Designing a minibinder against the UPF0201 protein KEJ23_06240

The target was KEJ23_06240, a UPF0201 protein from a Candidatus Bathyarchaeota archaeon, or possibly one domain of it. Its site comprised an exposed loop, the adjoining helices, and a neighbouring strand and loops.

Target sequence: MIELDLKVEADLSLTEDEEKVRLAVSNLFPQIKLNSLEVNDVHRKLVGEGRDFEGLLRLKELLRRDRIRAAALNILSSSIHENCLTIHFNKQAAYAGHISFVTEPGESALGPITVYIRSEDPRKIIEWLVETS

Starting binder, 84 residues: PYSPEEVERRAEEYLREKGRRFRAVYRLLLEYFDGDRAAAEELYVIYVEGFRGDALMEKLLAELAERRGESPRDVFRRLLEAER

Predicted starting complex, target first:
């Protein structure tokens, strides 16, 4: 069993409805409890944490359902830095229940949903996420 | 059709439970369209119903701020702090 820590974050833009962003994040990570943090008087973010594979089960299901595992493997493999895997998702796609990766700065007008996965072996987590069974 | 005051009242009743941010977005739209209630309501429905409206609101906020020579943050803070 691979051990891991998860952190999920999403910024809330000035005009953004918090409930929509909560739904967007929860569509990808339904097992992660989100708390709202006020960064300053007009800037907010949602943050949540998880400590095992349970937090990634829906993501794995969505990668299979939407038949994007090959593209995901490429993006995830290039997102490893030491013991951390950092993944960015499009909020609008997540709200609709779909995965769309954000790979370029500024690509997402409202900012992405960001997931940090810390593990001694991030490649095994990627292999598990994209496995065919 | 509803009078302008009745539209604002209904929006405020709904938004009281959704927080000050929803009211600020409605005020943004009214100010952007110079009080044209029909135009503001059309876009407000899009904002309430889907995520595409959120990106549009950020764009309209930036445009309104440019018209006024202010930062988007200052404009939106003023809209958040309005008493109505």
């Amino acid at each position: 069993m691979i051990e891991l820590d998860l952190k999920v974050e999403a910024d809330l833009s000035l005009t953004e409805d918090e409930e929509k962003v909560r739904l967007a994040v929860s569509n990808l990570f339904p097992q992660i409890k989100l708390n709202s943090l006020e960064v300053n008087d007009v800037h907010r973010k949602l943050v949540g944490e998880g400590r095992d594979f349970e937090g990634l089960l829906r993501l794995k299901e969505l990668l299979r359902r939407d038949r994007i595992r090959a593209a995901a493997l490429n993006i995830l493999s290039s997102s490893i830095h030491e013991n951390c895997l950092t993944i960015h998702f499009n909020k609008q796609a997540a709200y609709a229940g779909h995965i769309s990766f954000v790979t370029e700065p500024g690509e997402s007008a409202l900012g992405p949903i960001t997931v940090y996965i810390r593990s001694e072996d991030p490649r095994k987590i990627i292999e598990w996420l994209v496995e065919t069974s | 059709p509803y009078s302008p005051e009745e539209v604002e009242r209904r929006a405020e009743e709904y938004l009281r439970e959704k927080g000050r941010r929803f009211r600020a977005v409605y005020r943004l739209l009214l100010e952007y369209f110079d009080g044209d209630r029909a135009a503001a309501e059309e876009l407000y429905v899009i904002y309430v119903e889907g995520f595409r409206g959120d990106a549009l609101m950020e764009k309209l906020l930036a445009e309104l701020a440019e018209r006024r020579g202010e930062s988007p943050r200052d404009v939106f803070r003023r809209l958040l702090e309005a008493e109505r």

All structures and binding outcomes here were computed, not measured.

The starting binder gathered its helices around the target's Ser13–Asp17 loop, reaching target Lys20 and Leu110 on one side and Asp41, Val42 and Arg44 on the other. Each variant carried replacements in the binder and was compared with the incumbent, the best design so far.

With Tyr47→Arg, in the second helix, predicted affinity fell sharply. The tyrosine had hydrogen-bonded to the backbone of target Thr15, while its own backbone bonded to target Lys20. The variant had no reliable pose, perhaps because a flexible, charged chain could not hold a polar group in place as the ring had.

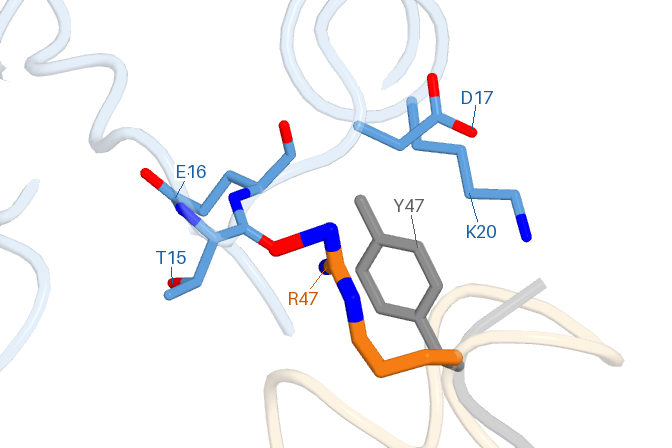
Tyr47→Arg beside target Thr15, Asp17 and Lys20, with the old side chain gray, the new one orange and target residues blue. Only one of the repeated predictions is pictured each time, with dashes for its possible hydrogen bonds; the text follows the consensus of the predictions, so the two can differ.

Arg21→Pro with Asp54→Glu greatly reduced predicted binding. Arg21 had bonded to the backbone of target Leu14, and Asp54 to that of Asp17, with a salt bridge to Lys20. Proline could have disturbed the first helix, or the longer glutamate overshot its partners.

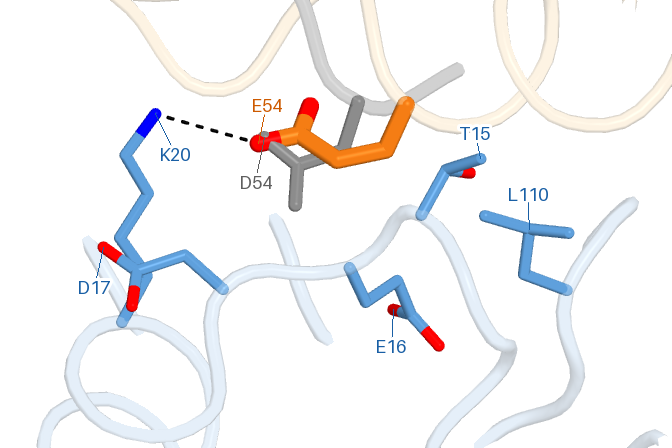
Asp54→Glu near target Glu16, Asp17 and Lys20.

The combination of Arg21→His, Phe22→Lys and Arg73→Glu raised predicted affinity. His21 kept the hydrogen bond to target Leu14 and packed against Thr15, without placing a full positive charge beside target Arg44. Lys22 formed a salt bridge with target Asp17, which the phenylalanine had merely rested against. In the fourth helix, Glu73 extended a contact with target Val42 to Leu14 and His43. Better charge matching was a plausible reason, though no single replacement could be credited. This became the incumbent.

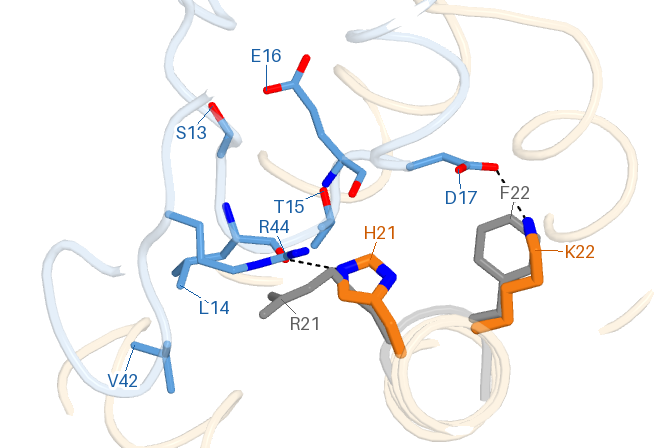
Arg21→His and Phe22→Lys with target Leu14, Thr15, Asp17 and Arg44.

Predicted binding improved with Met57→Ala, in the third helix. Both residues packed against target Thr15, so the contacts did not explain the gain. Alanine may have left the loop more room, and it also favors helices. It was carried forward.

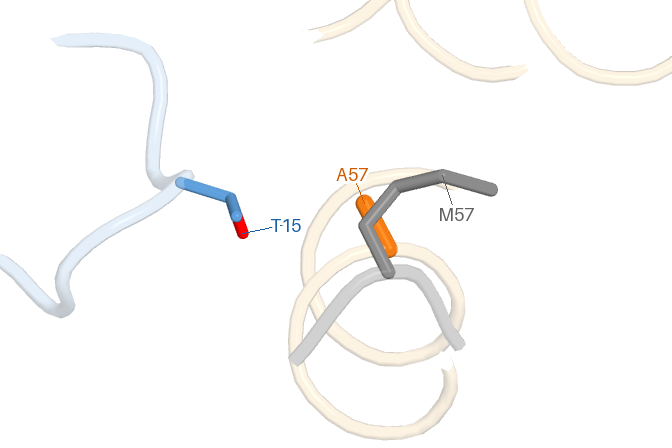
Met57→Ala next to target Thr15.

Tyr47→Leu made the binder far less likely to bind, by the model. No dependable pose emerged, and leucine had no hydroxyl to offer the backbone of target Thr15. Taken with the arginine result, this suggested that neither hydrophobic bulk nor hydrogen-bonding ability alone could stand in for tyrosine.

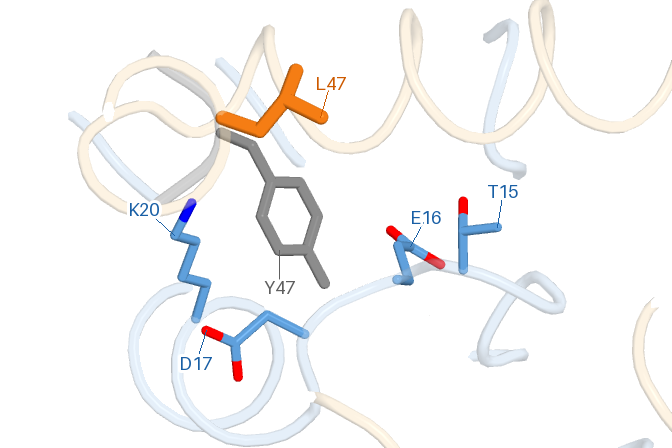
Tyr47→Leu beside target Thr15, Asp17 and Lys20.

For Ala57→Leu with Glu73→Ile, predicted affinity was much lower. Leucine may have crowded target Thr15, while isoleucine put a branched, nonpolar group where glutamate had met target Leu14, Val42 and His43. Either could have been responsible.

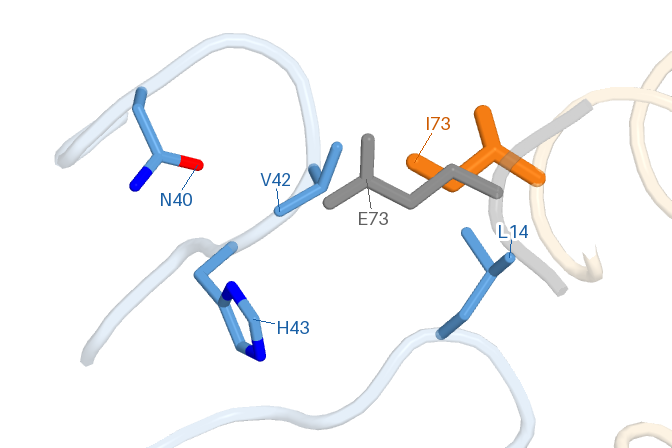
Glu73→Ile near target Leu14, Val42 and His43.

Leu28→Asn, Glu49→Leu and Leu61→Gln together caused a steep fall in predicted affinity. Leu28 and Glu49 had only grazed target Thr15 and Tyr95, respectively, but Leu61 had packed against Leu14 and Thr15. Making both leucines polar may have weakened the hydrophobic surface that received the loop.

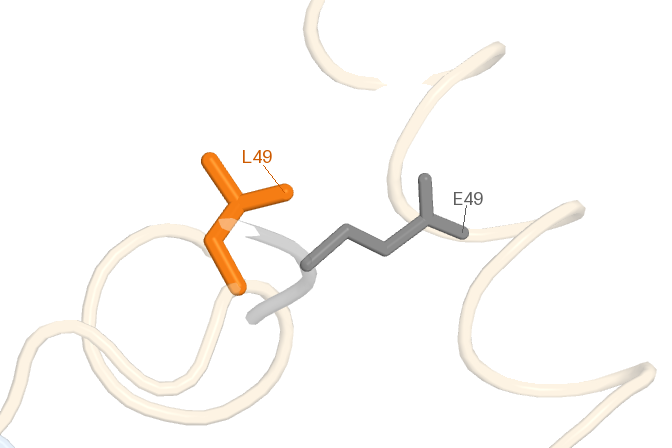
Glu49→Leu overlaid on the incumbent's pose, with no target residue near enough to draw.

Pairing Leu28→Phe with Glu58→Asp strongly reduced predicted binding. Glu58 had hydrogen-bonded to the backbone of target Leu14 and Thr15 and to the threonine's side chain, while packing against Ser13, Leu14 and Leu110. Aspartate may have been too short for this network, although the added bulk at 28 could also have mattered.

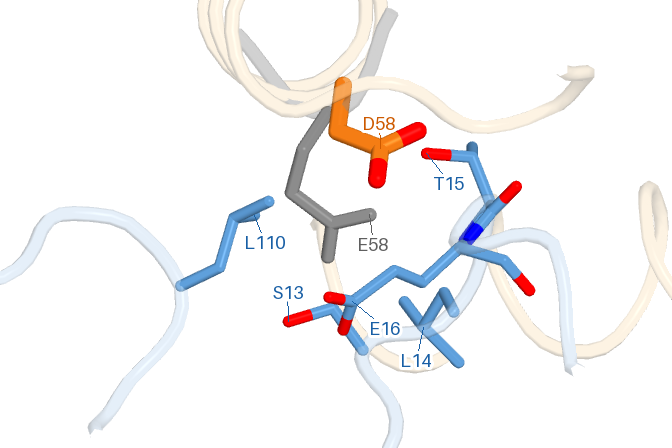
Glu58→Asp overlaid on the incumbent's pose, near target Ser13, Leu14, Thr15 and Leu110.

With Leu61→Met and Arg77→Tyr, binding was much less likely by the model. Arg77 had lain against target Asp41 and Val42, forming a salt bridge with the aspartate that tyrosine could not make. Methionine may also have fitted target Leu14 and Thr15 less snugly.

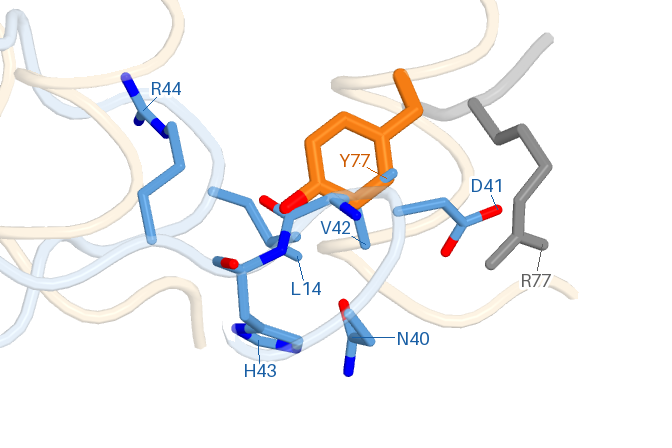
Arg77→Tyr overlaid on the incumbent's pose, near target Asp41 and Val42.

Ala57→Ile alone lowered predicted affinity greatly, leaving no trustworthy pose. The space beside target Thr15 seemed tight: it had accommodated flexible methionine and suited alanine better, but apparently had no room for a branched side chain.

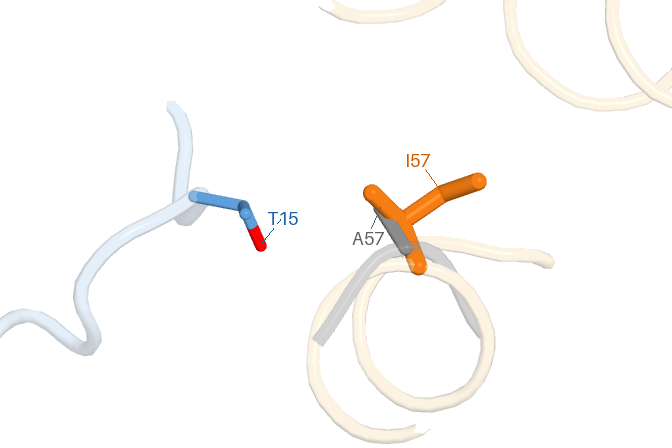
Ala57→Ile overlaid on the incumbent's pose, next to target Thr15.

Predicted affinity was lower with Glu58→Gln. Glutamine kept the hydrogen bonds to target Leu14 and Thr15 but lost the packing against Leu14 and Leu110, and binder Lys22 lost its salt bridge to target Asp17. A neutral amide probably held the loop's backbone less firmly than a carboxylate.

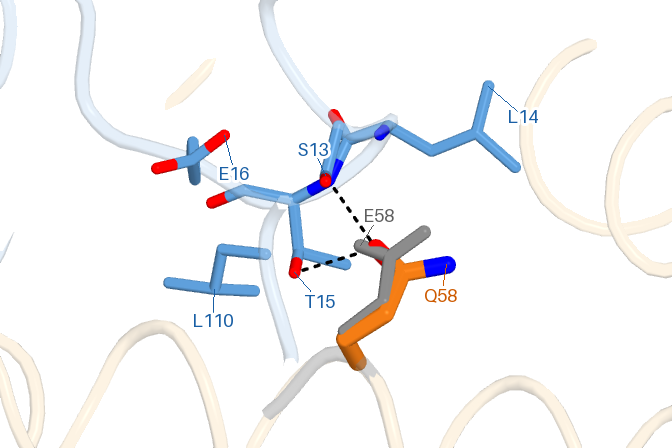
Glu58→Gln with target Ser13, Leu14, Thr15 and Leu110.

Glu58→Met with Glu73→Lys reduced predicted binding. Methionine still packed against target Leu14 and Leu110, but only its backbone hydrogen bond to Thr15 survived. Lys73 touched just Val42, giving up target Leu14 and His43. A new salt bridge from binder Lys22 to target Glu19 apparently did not compensate.

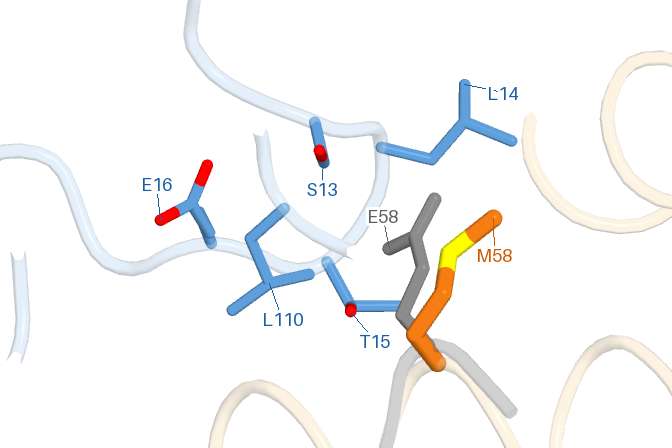
Glu58→Met with target Ser13, Leu14, Thr15 and Leu110.

When Val48→Ile, Asp54→Asn and Pro72→Val were combined, predicted affinity dropped steeply. Val48 and Pro72 had made only glancing contact with target Lys20 and Leu14, respectively. Asparagine removed the charge that paired with Lys20, a plausible cause, though the other replacements could have altered the binder's fold.

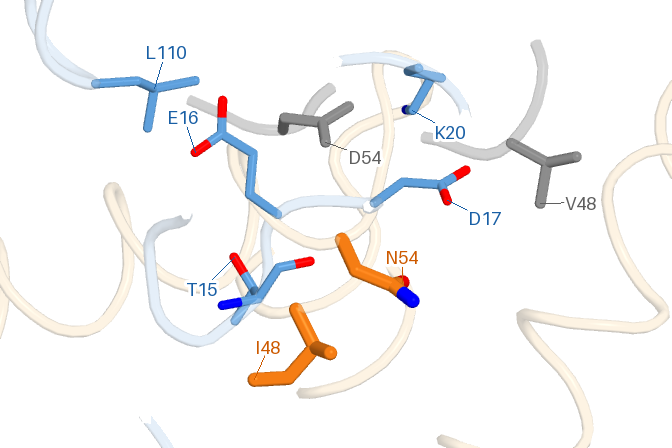
Asp54→Asn and Val48→Ile overlaid on the incumbent's pose, near target Glu16, Asp17 and Lys20.

The variant carrying Tyr47→Phe, Ala57→Arg and Glu58→Asp was far less likely to bind, by the model. It removed a hydroxyl, added bulk and shortened an acid, all at positions facing target Thr15. Their effects could not be separated.

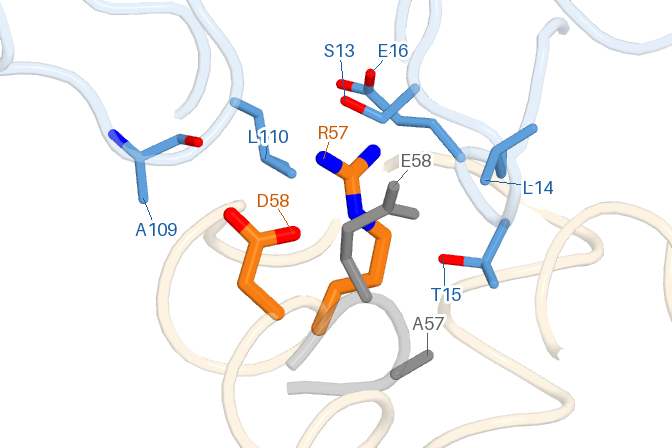
Glu58→Asp and Ala57→Arg overlaid on the incumbent's pose, near target Leu14, Thr15 and Leu110.

Leu28→Phe, Ala55→Tyr and Phe76→Tyr left predicted binding greatly reduced. Ala55 had packed against target Leu110, and Phe76 against Leu14 and Thr15. All three side chains grew, so crowding was a reasonable guess, as was a poorly placed hydroxyl at 76.

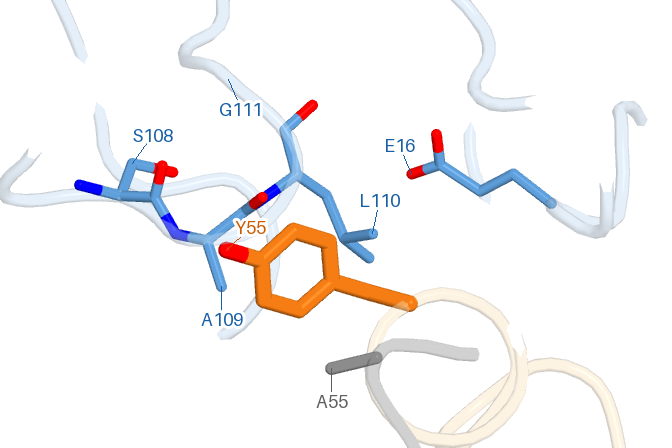
Ala55→Tyr overlaid on the incumbent's pose, near target Ala109 and Leu110.

With Asp34→Gly and Ala55→Val, predicted affinity rose. Position 34 lay in a loop and had no steady target contact before or after. Valine kept the contact with target Leu110, offering it a little more hydrophobic surface. Elsewhere, binder Tyr47 gained packing and a backbone-directed hydrogen bond with target Asp17, and Lys22 paired with target Glu19, while Phe51 lost contact with target Lys20 and Val21. The gain could have come from closer packing, a more relaxed loop or both, and both replacements were kept.

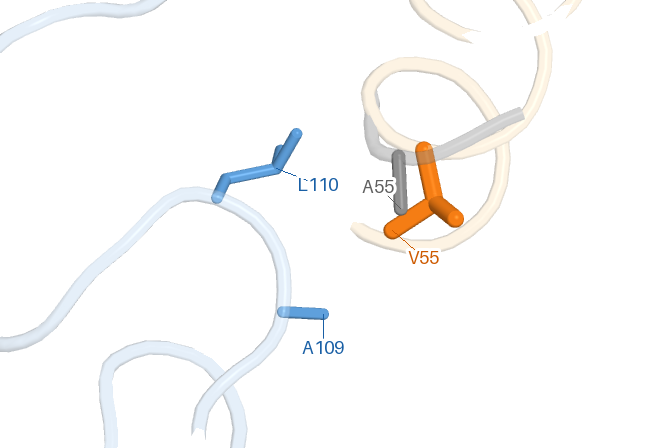
Ala55→Val beside target Ala109 and Leu110.

This design was the best overall, with a confidently modelled interface and much higher predicted affinity than the start. It carried Arg21→His, Phe22→Lys, Asp34→Gly, Ala55→Val, Met57→Ala and Arg73→Glu.

Final binder: PYSPEEVERRAEEYLREKGRHKRAVYRLLLEYFGGDRAAAEELYVIYVEGFRGDVLAEKLLAELAERRGESPEDVFRRLLEAER

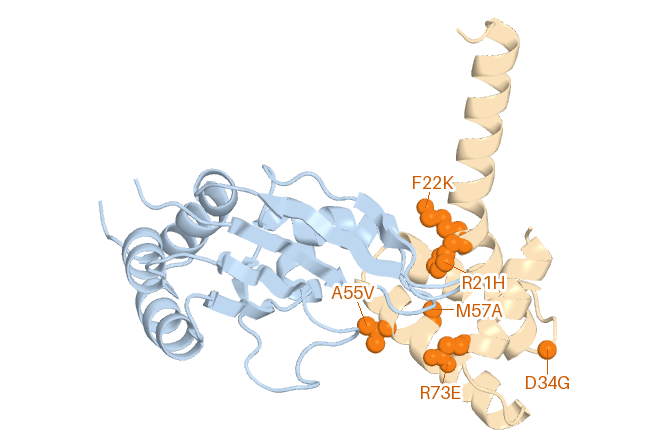
The final complex, with the target pale blue, the binder pale orange and side chains that differ from the start as orange spheres.

The predictions favored a binder that enclosed target Leu14 and Thr15 and satisfied their loop's backbone. Tyrosine at 47 and glutamate at 58 had the clearest support, joined in that role by His21 and Asp54. Around them, binder Val25, Leu61 and Phe76 supplied hydrophobic packing, and position 57 did best as alanine. Val55 met target Leu110, as did Phe51, which also touched Lys91, Gln92 and Tyr95 but was never varied.

At the rim, the favored design matched charges, pairing binder Lys22 with target Glu19, Asp54 with Lys20 and Arg77 with Asp41, while Glu73 lay against Val42 and His43. The predictions argued against replacing Tyr47, neutralizing Glu58 or putting a branched residue at 57. On weaker evidence, from combined replacements, they also disfavored shortening Glu58, altering Asp54 or Arg77, placing a positive charge beside target Arg44, and adding large rings at 28 or 55.